Q: The target is phosphoribosylanthranilate isomerase from Candidatus Colwellbacteria.

Target sequence: MNNFQLFLEIARHLNKINITPILYGSLGLSIAIRTPLTINDVDILVPDEFIKEKWPELMEEVTSLDFELKDEKEHEFIRGAETIAFASYKTLEDVSFTTNDLQKTEEENVSFYTLSPEQCLAVYQYCLKDSYRQDTKKKTDSEKIILIENYLKKNNN

Starting binder: LSPELRAKLERLADSIVESRPPRSYFYTYMNALFSVQAIGEAEGDEEAGAEVIEALEEAREAIEGSDLSPEEKELAIQRAMGERFREFLEEQQ

Co-folded model of the target and the binder:
Amino acid sequence: MNNFQLFLEIARHLNKINITPILYGSLGLSIAIRTPLTINDVDILVPDEFIKEKWPELMEEVTSLDFELKDEKEHEFIRGAETIAFASYKTLEDVSFTTNDLQKTEEENVSFYTLSPEQCLAVYQYCLKDSYRQDTKKKTDSEKIILIENYLKKNNN
Amino acid sequence: LSPELRAKLERLADSIVESRPPRSYFYTYMNALFSVQAIGEAEGDEEAGAEVIEALEEAREAIEGSDLSPEEKELAIQRAMGERFREFLEEQQ
């Protein structure tokens, strides 16, 4: 099972509890620029309440898929070699986006949001300027910014 | 190209050609790309996988730039993916 198929499996279950997940992180970037990057984990954004007061509901749904909680602070789960991590929709507020700005996709009766290449660019530019981010992650962010900029240049000419 | 990698890519190429068109070509295309990547990693030949991905991207770009309808593009991309995989495998004999 590839990481996109893993995301769709998770998203199908999240839809049952009225969550329309955002496909985020490097997998979301891979979709946006149509290039399969190296993916270490699947990053998923959910409504803030599911990170807070409804966290038990999210955890119950994810563990029903044989995932085990690895890091409660980071909302990270593992299943064999597969790693998924959850964060709040509010992550997008740092770059001034809401779900209203995102493309909603429906595939195989699964609904989810994706970011455009321009929206991904804004996210990684924000991450590069974040004073709390590790220097090694900023190096990777710079490489992703270059990939996005090359994609946009190629597809705007 | 190892015999194991070749065999897995041949089965993927057959699967793409024989599959029913998905509801959108985006899902079929991205799923093919991620599958090639996963096969290349499993066989220890990520460079061969990357070459297949580049060939698929070239085919997609040509079809996206055409005057075909969305449904026609969907079918054309599906056929081009299978045909390009076949051409790649023949080149790697």

All structures and binding outcomes here are computed predictions, with nothing measured experimentally.

Could R23V, Y29W, L33R and R60P together give the binder a tighter hold?

A: No, the predicted hold is far looser. Binder Leu33 originally rests against target Pro36, and the variant has no reliable pose to inspect. Arginine may suit that nonpolar contact poorly, and proline may disrupt the binder's third helix, but no edit can be singled out.

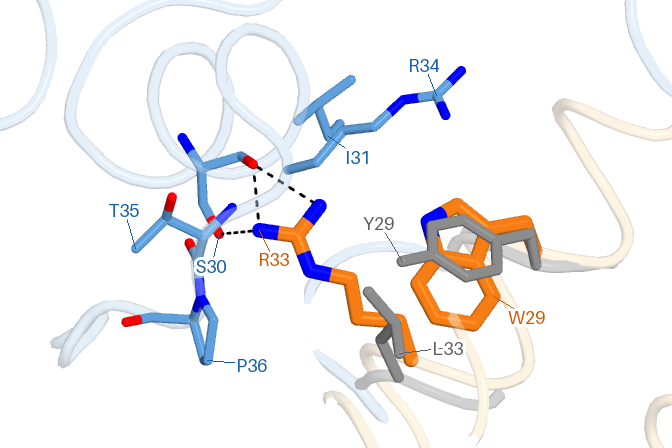
L33R and Y29W near target Arg34 and Pro36, with old side chains gray, new ones orange and target residues blue. The close-ups each come from a single predicted structure, whose polar contacts are dashed; some don't hold up in repeat predictions, and the text doesn't count them.

Q: P22K with S24D: keep or toss?

A: Keep; predicted binding improves, and this becomes the parent sequence. In the binder's loop, Asp24 gives up the hydrogen bond from Ser24 to target Glu107, while Lys22 forms a salt bridge to that glutamate where proline had no steady contact. Binder Tyr27 also trades target Leu8 for Ile31, Thr105 and Phe112. Positive charge plausibly suits this acidic patch, though neither edit is tested alone.

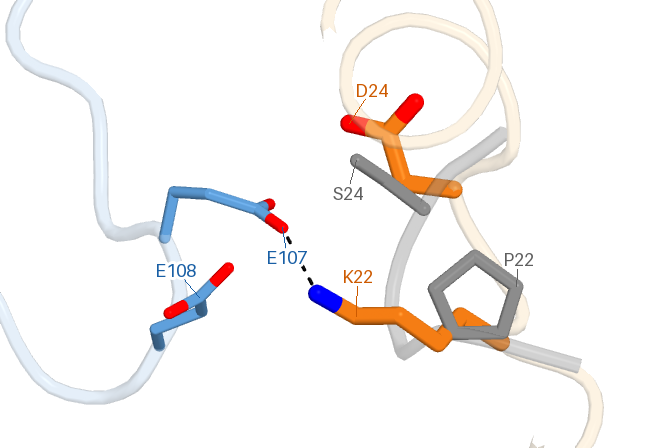
S24D and P22K beside target Glu107 and Glu108.

Q: Briefly, what is the expected effect of F34L?

A: It is expected to diminish binding greatly. Phe34, in the binder's second helix, sits against a largely hydrophobic target patch including Phe4, Leu27, Ile31, Pro36 and Ile39. No dependable pose emerges with leucine, suggesting that this parent sequence relies on the ring's broad coverage.

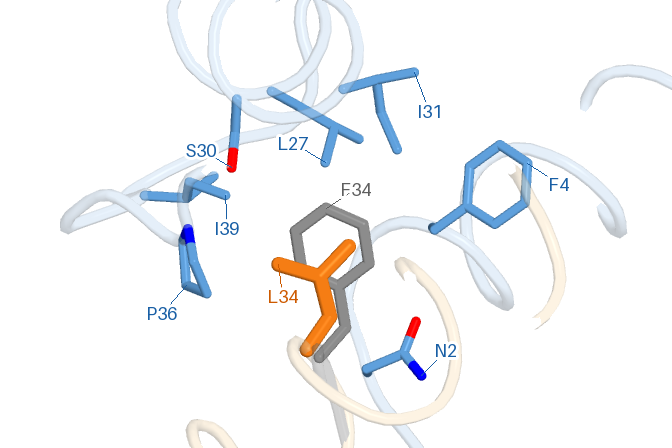
F34L with target Phe4, Leu27, Ile31 and Pro36.

Q: How does the F34W variant bind compared with the parent sequence?

A: It is predicted to bind more weakly. Tryptophan keeps much of the packing and hydrogen-bonds to target Ser30, but loses Pro36 and Ile39. Binder Gln37 also loses its hydrogen bond to the target's Leu37 backbone. The larger ring probably fits less neatly.

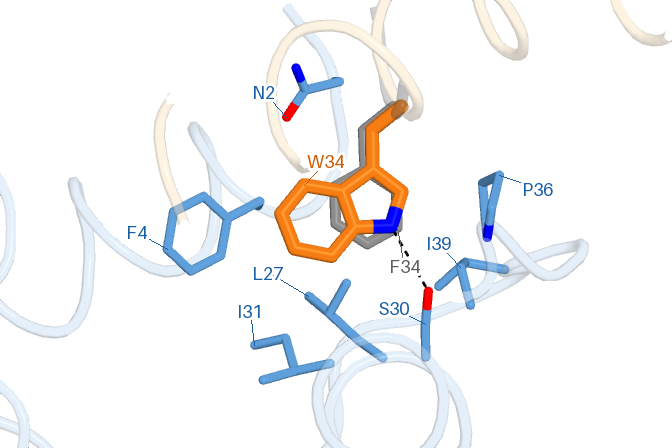
F34W with target Phe4, Ser30, Pro36 and Ile39.

Q: Could Q37R with I53L tighten the hold?

A: No, the modelled hold is far looser. In the parent sequence, binder Gln37 bonds to the target's Leu37 backbone and binder Ile53 touches target Pro36. The variant cannot be placed reliably. Both edits alter residues gripping the same target loop, so either could be responsible.

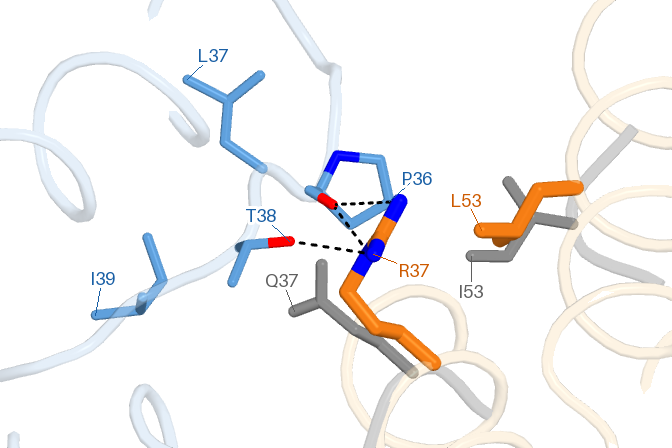
Q37R and I53L near target Pro36 and Leu37.

Q: R60Y: keep or toss, binding-wise?

A: Keep; computed binding improves, and the edit joins the parent sequence. Arg60, in the binder's third helix, lies near target Arg34, so removing its charge probably relieves repulsion. Tyrosine makes no steady contact here, but binder Tyr29 gains a hydrogen bond to the target's Arg34 backbone, binder Glu57 bonds to target Thr35, and binder Lys22 pairs with target Glu108.

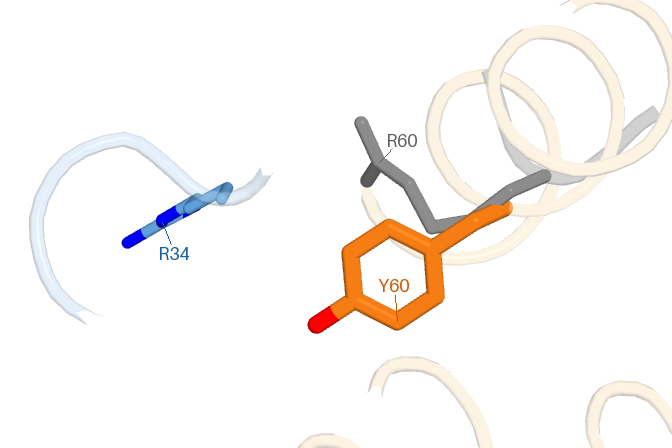
R60Y beside target Arg34.

Q: What effect is expected from F26M, Y27F, D45V and E57A together?

A: They are expected to diminish binding. Binder Met26 keeps target Arg34 but loses the phenylalanine's contact with Ile31, and binder Ala57 cannot hydrogen-bond to target Thr35. Binder Phe27 retains the tyrosine's partners, while position 45 has no steady contact either way. The losses at 26 and 57 are plausible causes, though neither is isolated.

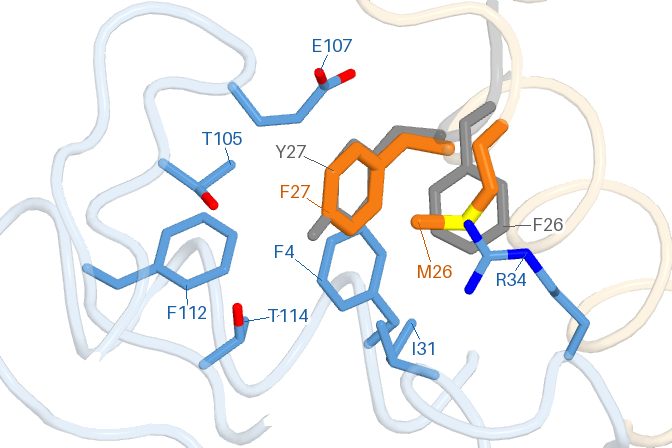
Y27F and F26M with target Phe4, Ile31, Arg34 and Phe112.

Q: Describe how the variant with F26L and F34L binds relative to the parent sequence.

A: It binds more weakly in the prediction. Binder Leu26 loses target Ile31, and binder Leu34 reaches only target Asn2 and Pro36. The hydrogen bonds from binder Tyr29 and Glu57 also disappear. The smaller side chains seem to leave hydrophobic surface uncovered with nothing to compensate.

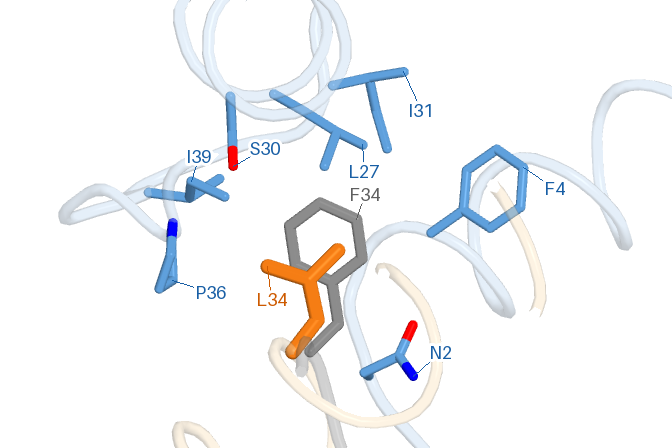
F34L with target Asn2, Phe4, Ile31 and Pro36.

Q: Could F34E give a tighter hold?

A: No, a far looser hold is predicted. Glutamate leaves the hydrophobic patch and hydrogen-bonds to the backbone of target Asn3 and Phe4, and the binder shifts position. The cost of burying a charge against nonpolar side chains probably explains the move.

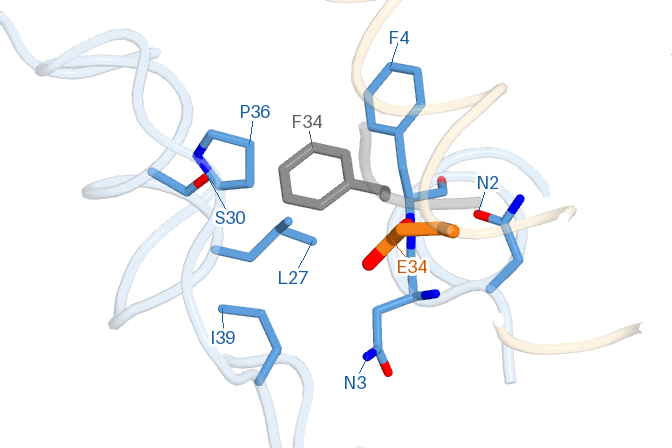
F34E with target Asn2, Asn3 and Phe4.

Q: Keep or toss Q37E?

A: Toss; predicted binding worsens sharply, and no trustworthy pose remains. Binder Gln37 hydrogen-bonds to the target's Leu37 backbone. Glutamate has a similar shape but is charged and lacks the amide's hydrogen-bond donor, which may be what this backbone needs.

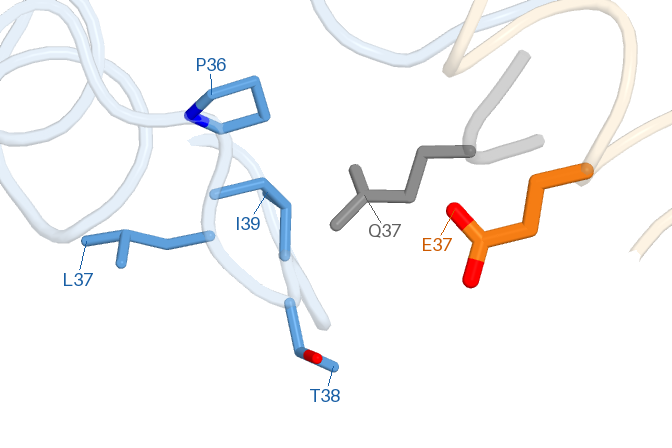
Q37E near target Pro36, Leu37 and Thr38.

Q: In short, what should M30I do to binding?

A: It is expected to weaken it greatly. Met30, in the binder's second helix, lies against target Ile31, Arg34 and Thr35, whereas isoleucine touches Phe4 and Ile31. Binder Tyr27 also loses target Ile31, and binder Phe34 loses target Phe4. The branched side chain may disturb neighbours that flexible methionine accommodates.

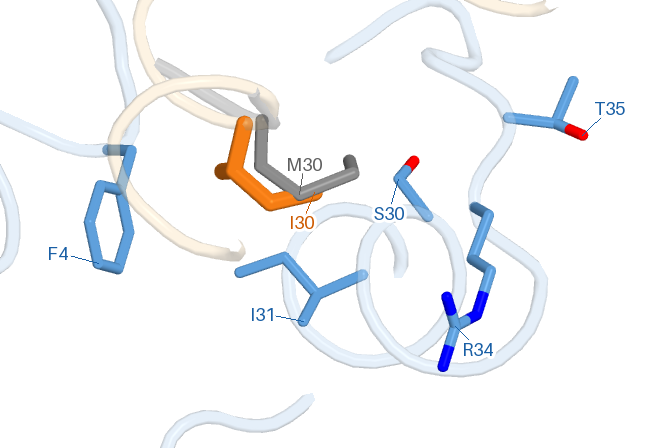
M30I with target Phe4, Ile31, Arg34 and Thr35.

Q: How does the variant with F26Y and A38Q compare with the parent sequence?

A: It is modelled to bind far more weakly. Binder Tyr26 swaps packing against target Ile31 for a hydrogen bond to its backbone, and binder Gln38 adds one to the target's Met1 backbone. Binder Tyr29 and Glu57 lose theirs. These exchanges do not readily explain so large a drop.

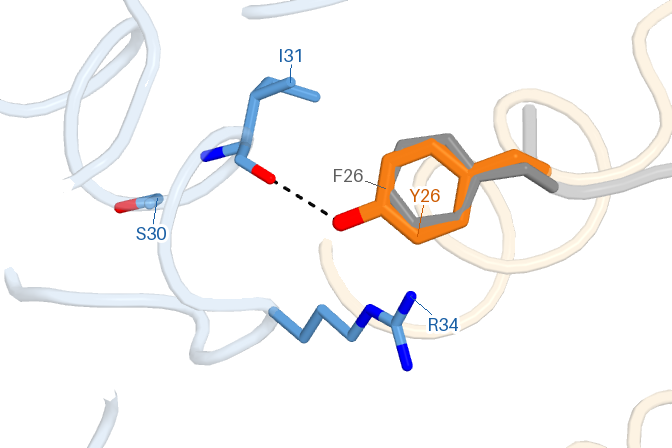
F26Y with target Ser30, Ile31 and Arg34.

Q: Could F26L, F34L, G65A and F85M together tighten the hold?

A: Yes, the predicted hold is tighter, and all four enter the parent sequence. The leucines lose the same packing as before, and binder positions 65 and 85 have no steady target contact before or after. Binder Arg23 gains a salt bridge to target Glu106 and a backbone hydrogen bond to Glu107, while binder Lys22 loses its bridge to Glu107.

Because the leucine pair alone fares worse on the same parent sequence, G65A, F85M or both make the difference. They may stabilize or repack the binder's third and fourth helices, since alanine favors a helix more than glycine does, but the contacts do not establish that.

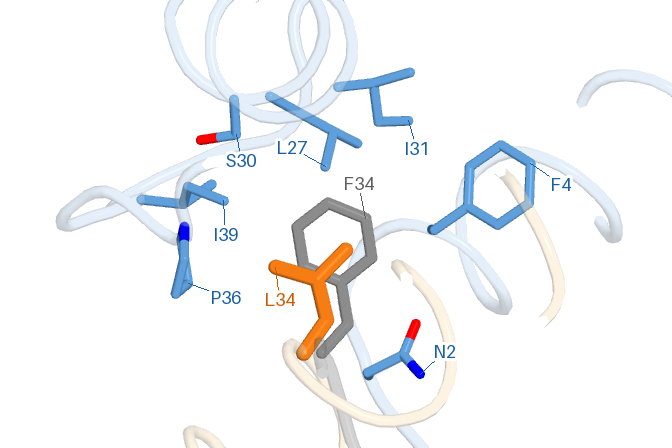
F34L with target Asn2, Phe4, Leu27 and Pro36.

Q: R23T with E54A: keep or toss?

A: Either; predicted binding is about the same, so the parent sequence stays. Binder Thr23 loses the arginine's contacts with target Glu106 but keeps the backbone bond to Glu107. Binder position 54 has no steady contact either way. The salt bridge appears dispensable.

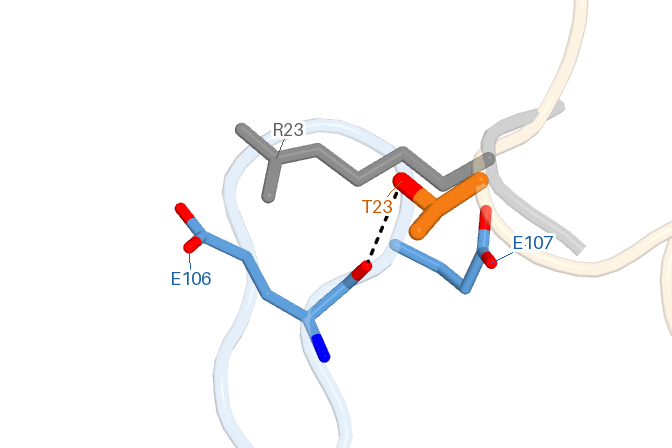
R23T beside target Glu106 and Glu107.

Q: What is the expected effect of R23T with L33A?

A: Essentially none is expected, and neither is carried forward. Binder Thr23 now only grazes target Glu106 and Glu107, while binder Ala33 still reaches target Pro36 as leucine does. New contacts between binder Tyr29 and target Arg34 may offset the loop's losses.

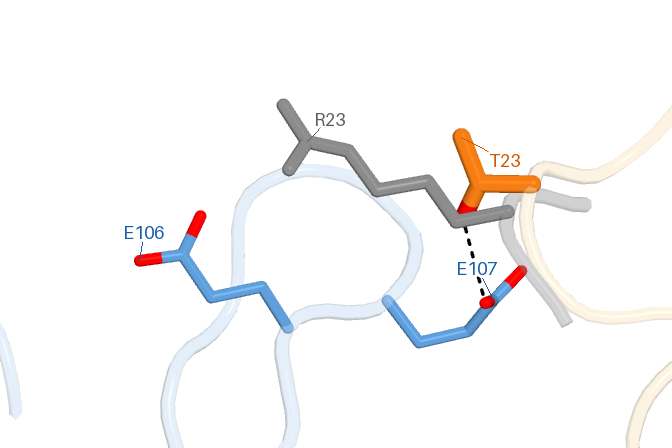
R23T with target Glu106 and Glu107.

Q: Describe how the P21S variant binds compared with the parent sequence.

A: It is predicted to bind about as well and is not adopted. Neither residue at this binder loop position steadily touches the target. Binder Lys22 and Arg23 lose their salt bridges, while binder Tyr60 gains packing against target Arg34, again suggesting that individual loop bridges are expendable.

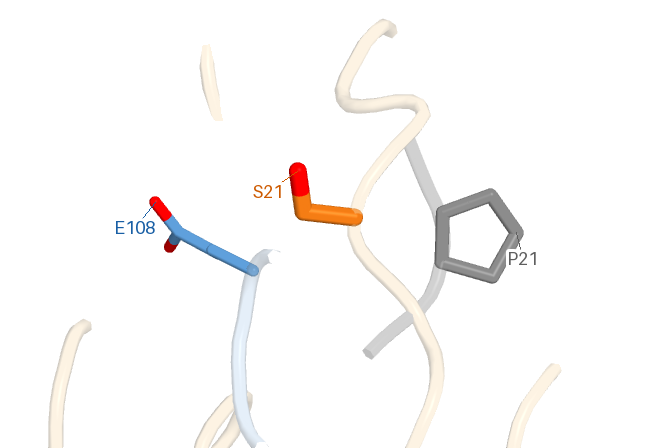
P21S near target Glu108.

Q: Could Q37E give the current parent sequence a tighter hold?

A: No, the computed hold is looser. Glutamate loses the glutamine's bond to the target's Leu37 backbone and only brushes Pro36 and Leu37. That supports a need for a neutral hydrogen-bond donor here.

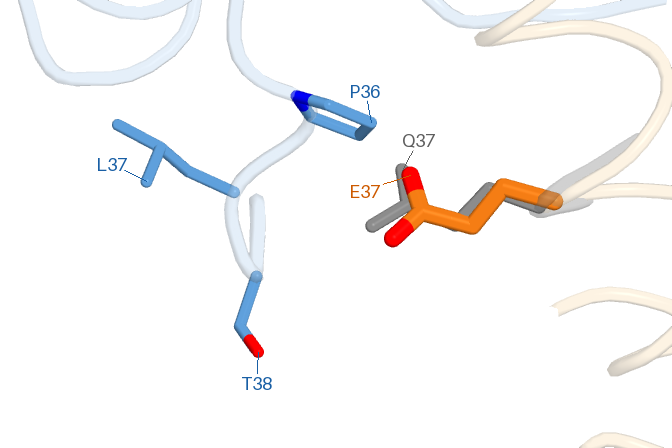
Q37E beside target Pro36, Leu37 and Thr38.

Q: P21S with E54A: keep or toss?

A: Either; modelled binding is about unchanged, and the parent sequence stays. Neither position has a steady target contact before or after. Binder Arg23 switches from target Glu106 to Glu108, replacing binder Lys22 there, so the loop's charge pairings look interchangeable.

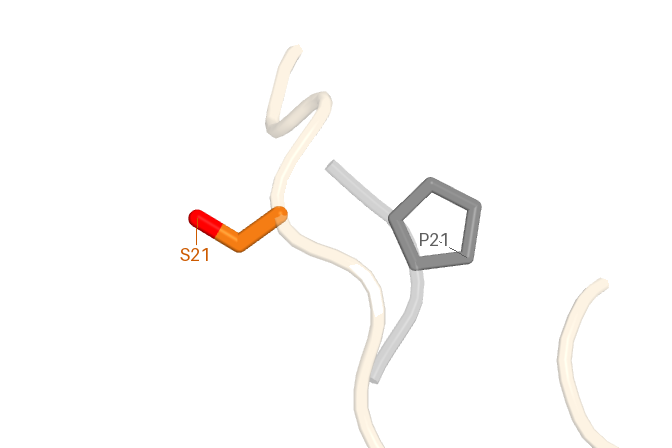
P21S with the old binder laid onto the new pose and no target residue close enough to draw.

Q: Which design is best overall?

A: The one carrying P22K, S24D, F26L, F34L, R60Y, G65A and F85M. It is predicted to bind far better than the starting binder, with a confidently modelled interface.

Final binder: LSPELRAKLERLADSIVESRPKRDYLYTYMNALLSVQAIGEAEGDEEAGAEVIEALEEAYEAIEASDLSPEEKELAIQRAMGERMREFLEEQQ

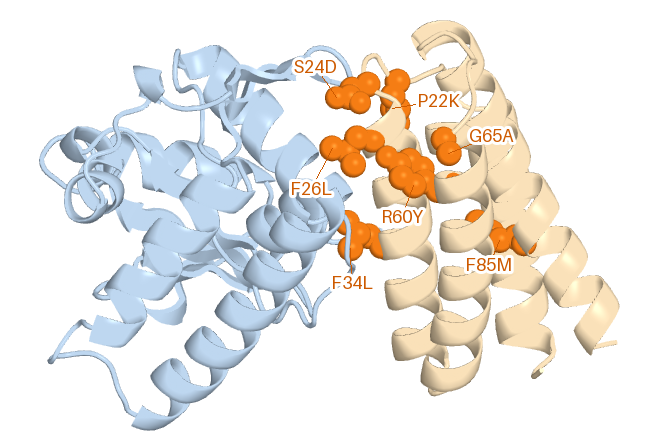
The whole final complex, with the target pale blue, the binder pale orange and side chains that differ from the start as orange spheres.

Q: What does this target want from a binder?

A: The predictions favor a hydrophobic face on the binder's second helix, edged with neutral hydrogen-bonding groups. Aromatic Tyr27 covers target Phe4, Ile31 and Phe112, flexible Met30 lies against target Ile31 and Arg34, and binder Leu33, Leu34 and Ile53 surround target Pro36. Binder Asn31 bonds to target Asn2 and Gln5, and binder Gln37 to the target's Leu37 backbone. At binder position 34, phenylalanine beats every single replacement tried, and leucine comes out ahead only alongside F26L, G65A and F85M.

They also favor positive charge in the binder loop facing target Glu106 to Glu108, without depending on any one salt bridge, and uncharged tyrosine over arginine at binder position 60, near target Arg34. In the binder, they argue against glutamate at 34 or 37, tryptophan at 34, isoleucine at 30, and shrinking the rings at 26 and 34 without supporting edits elsewhere.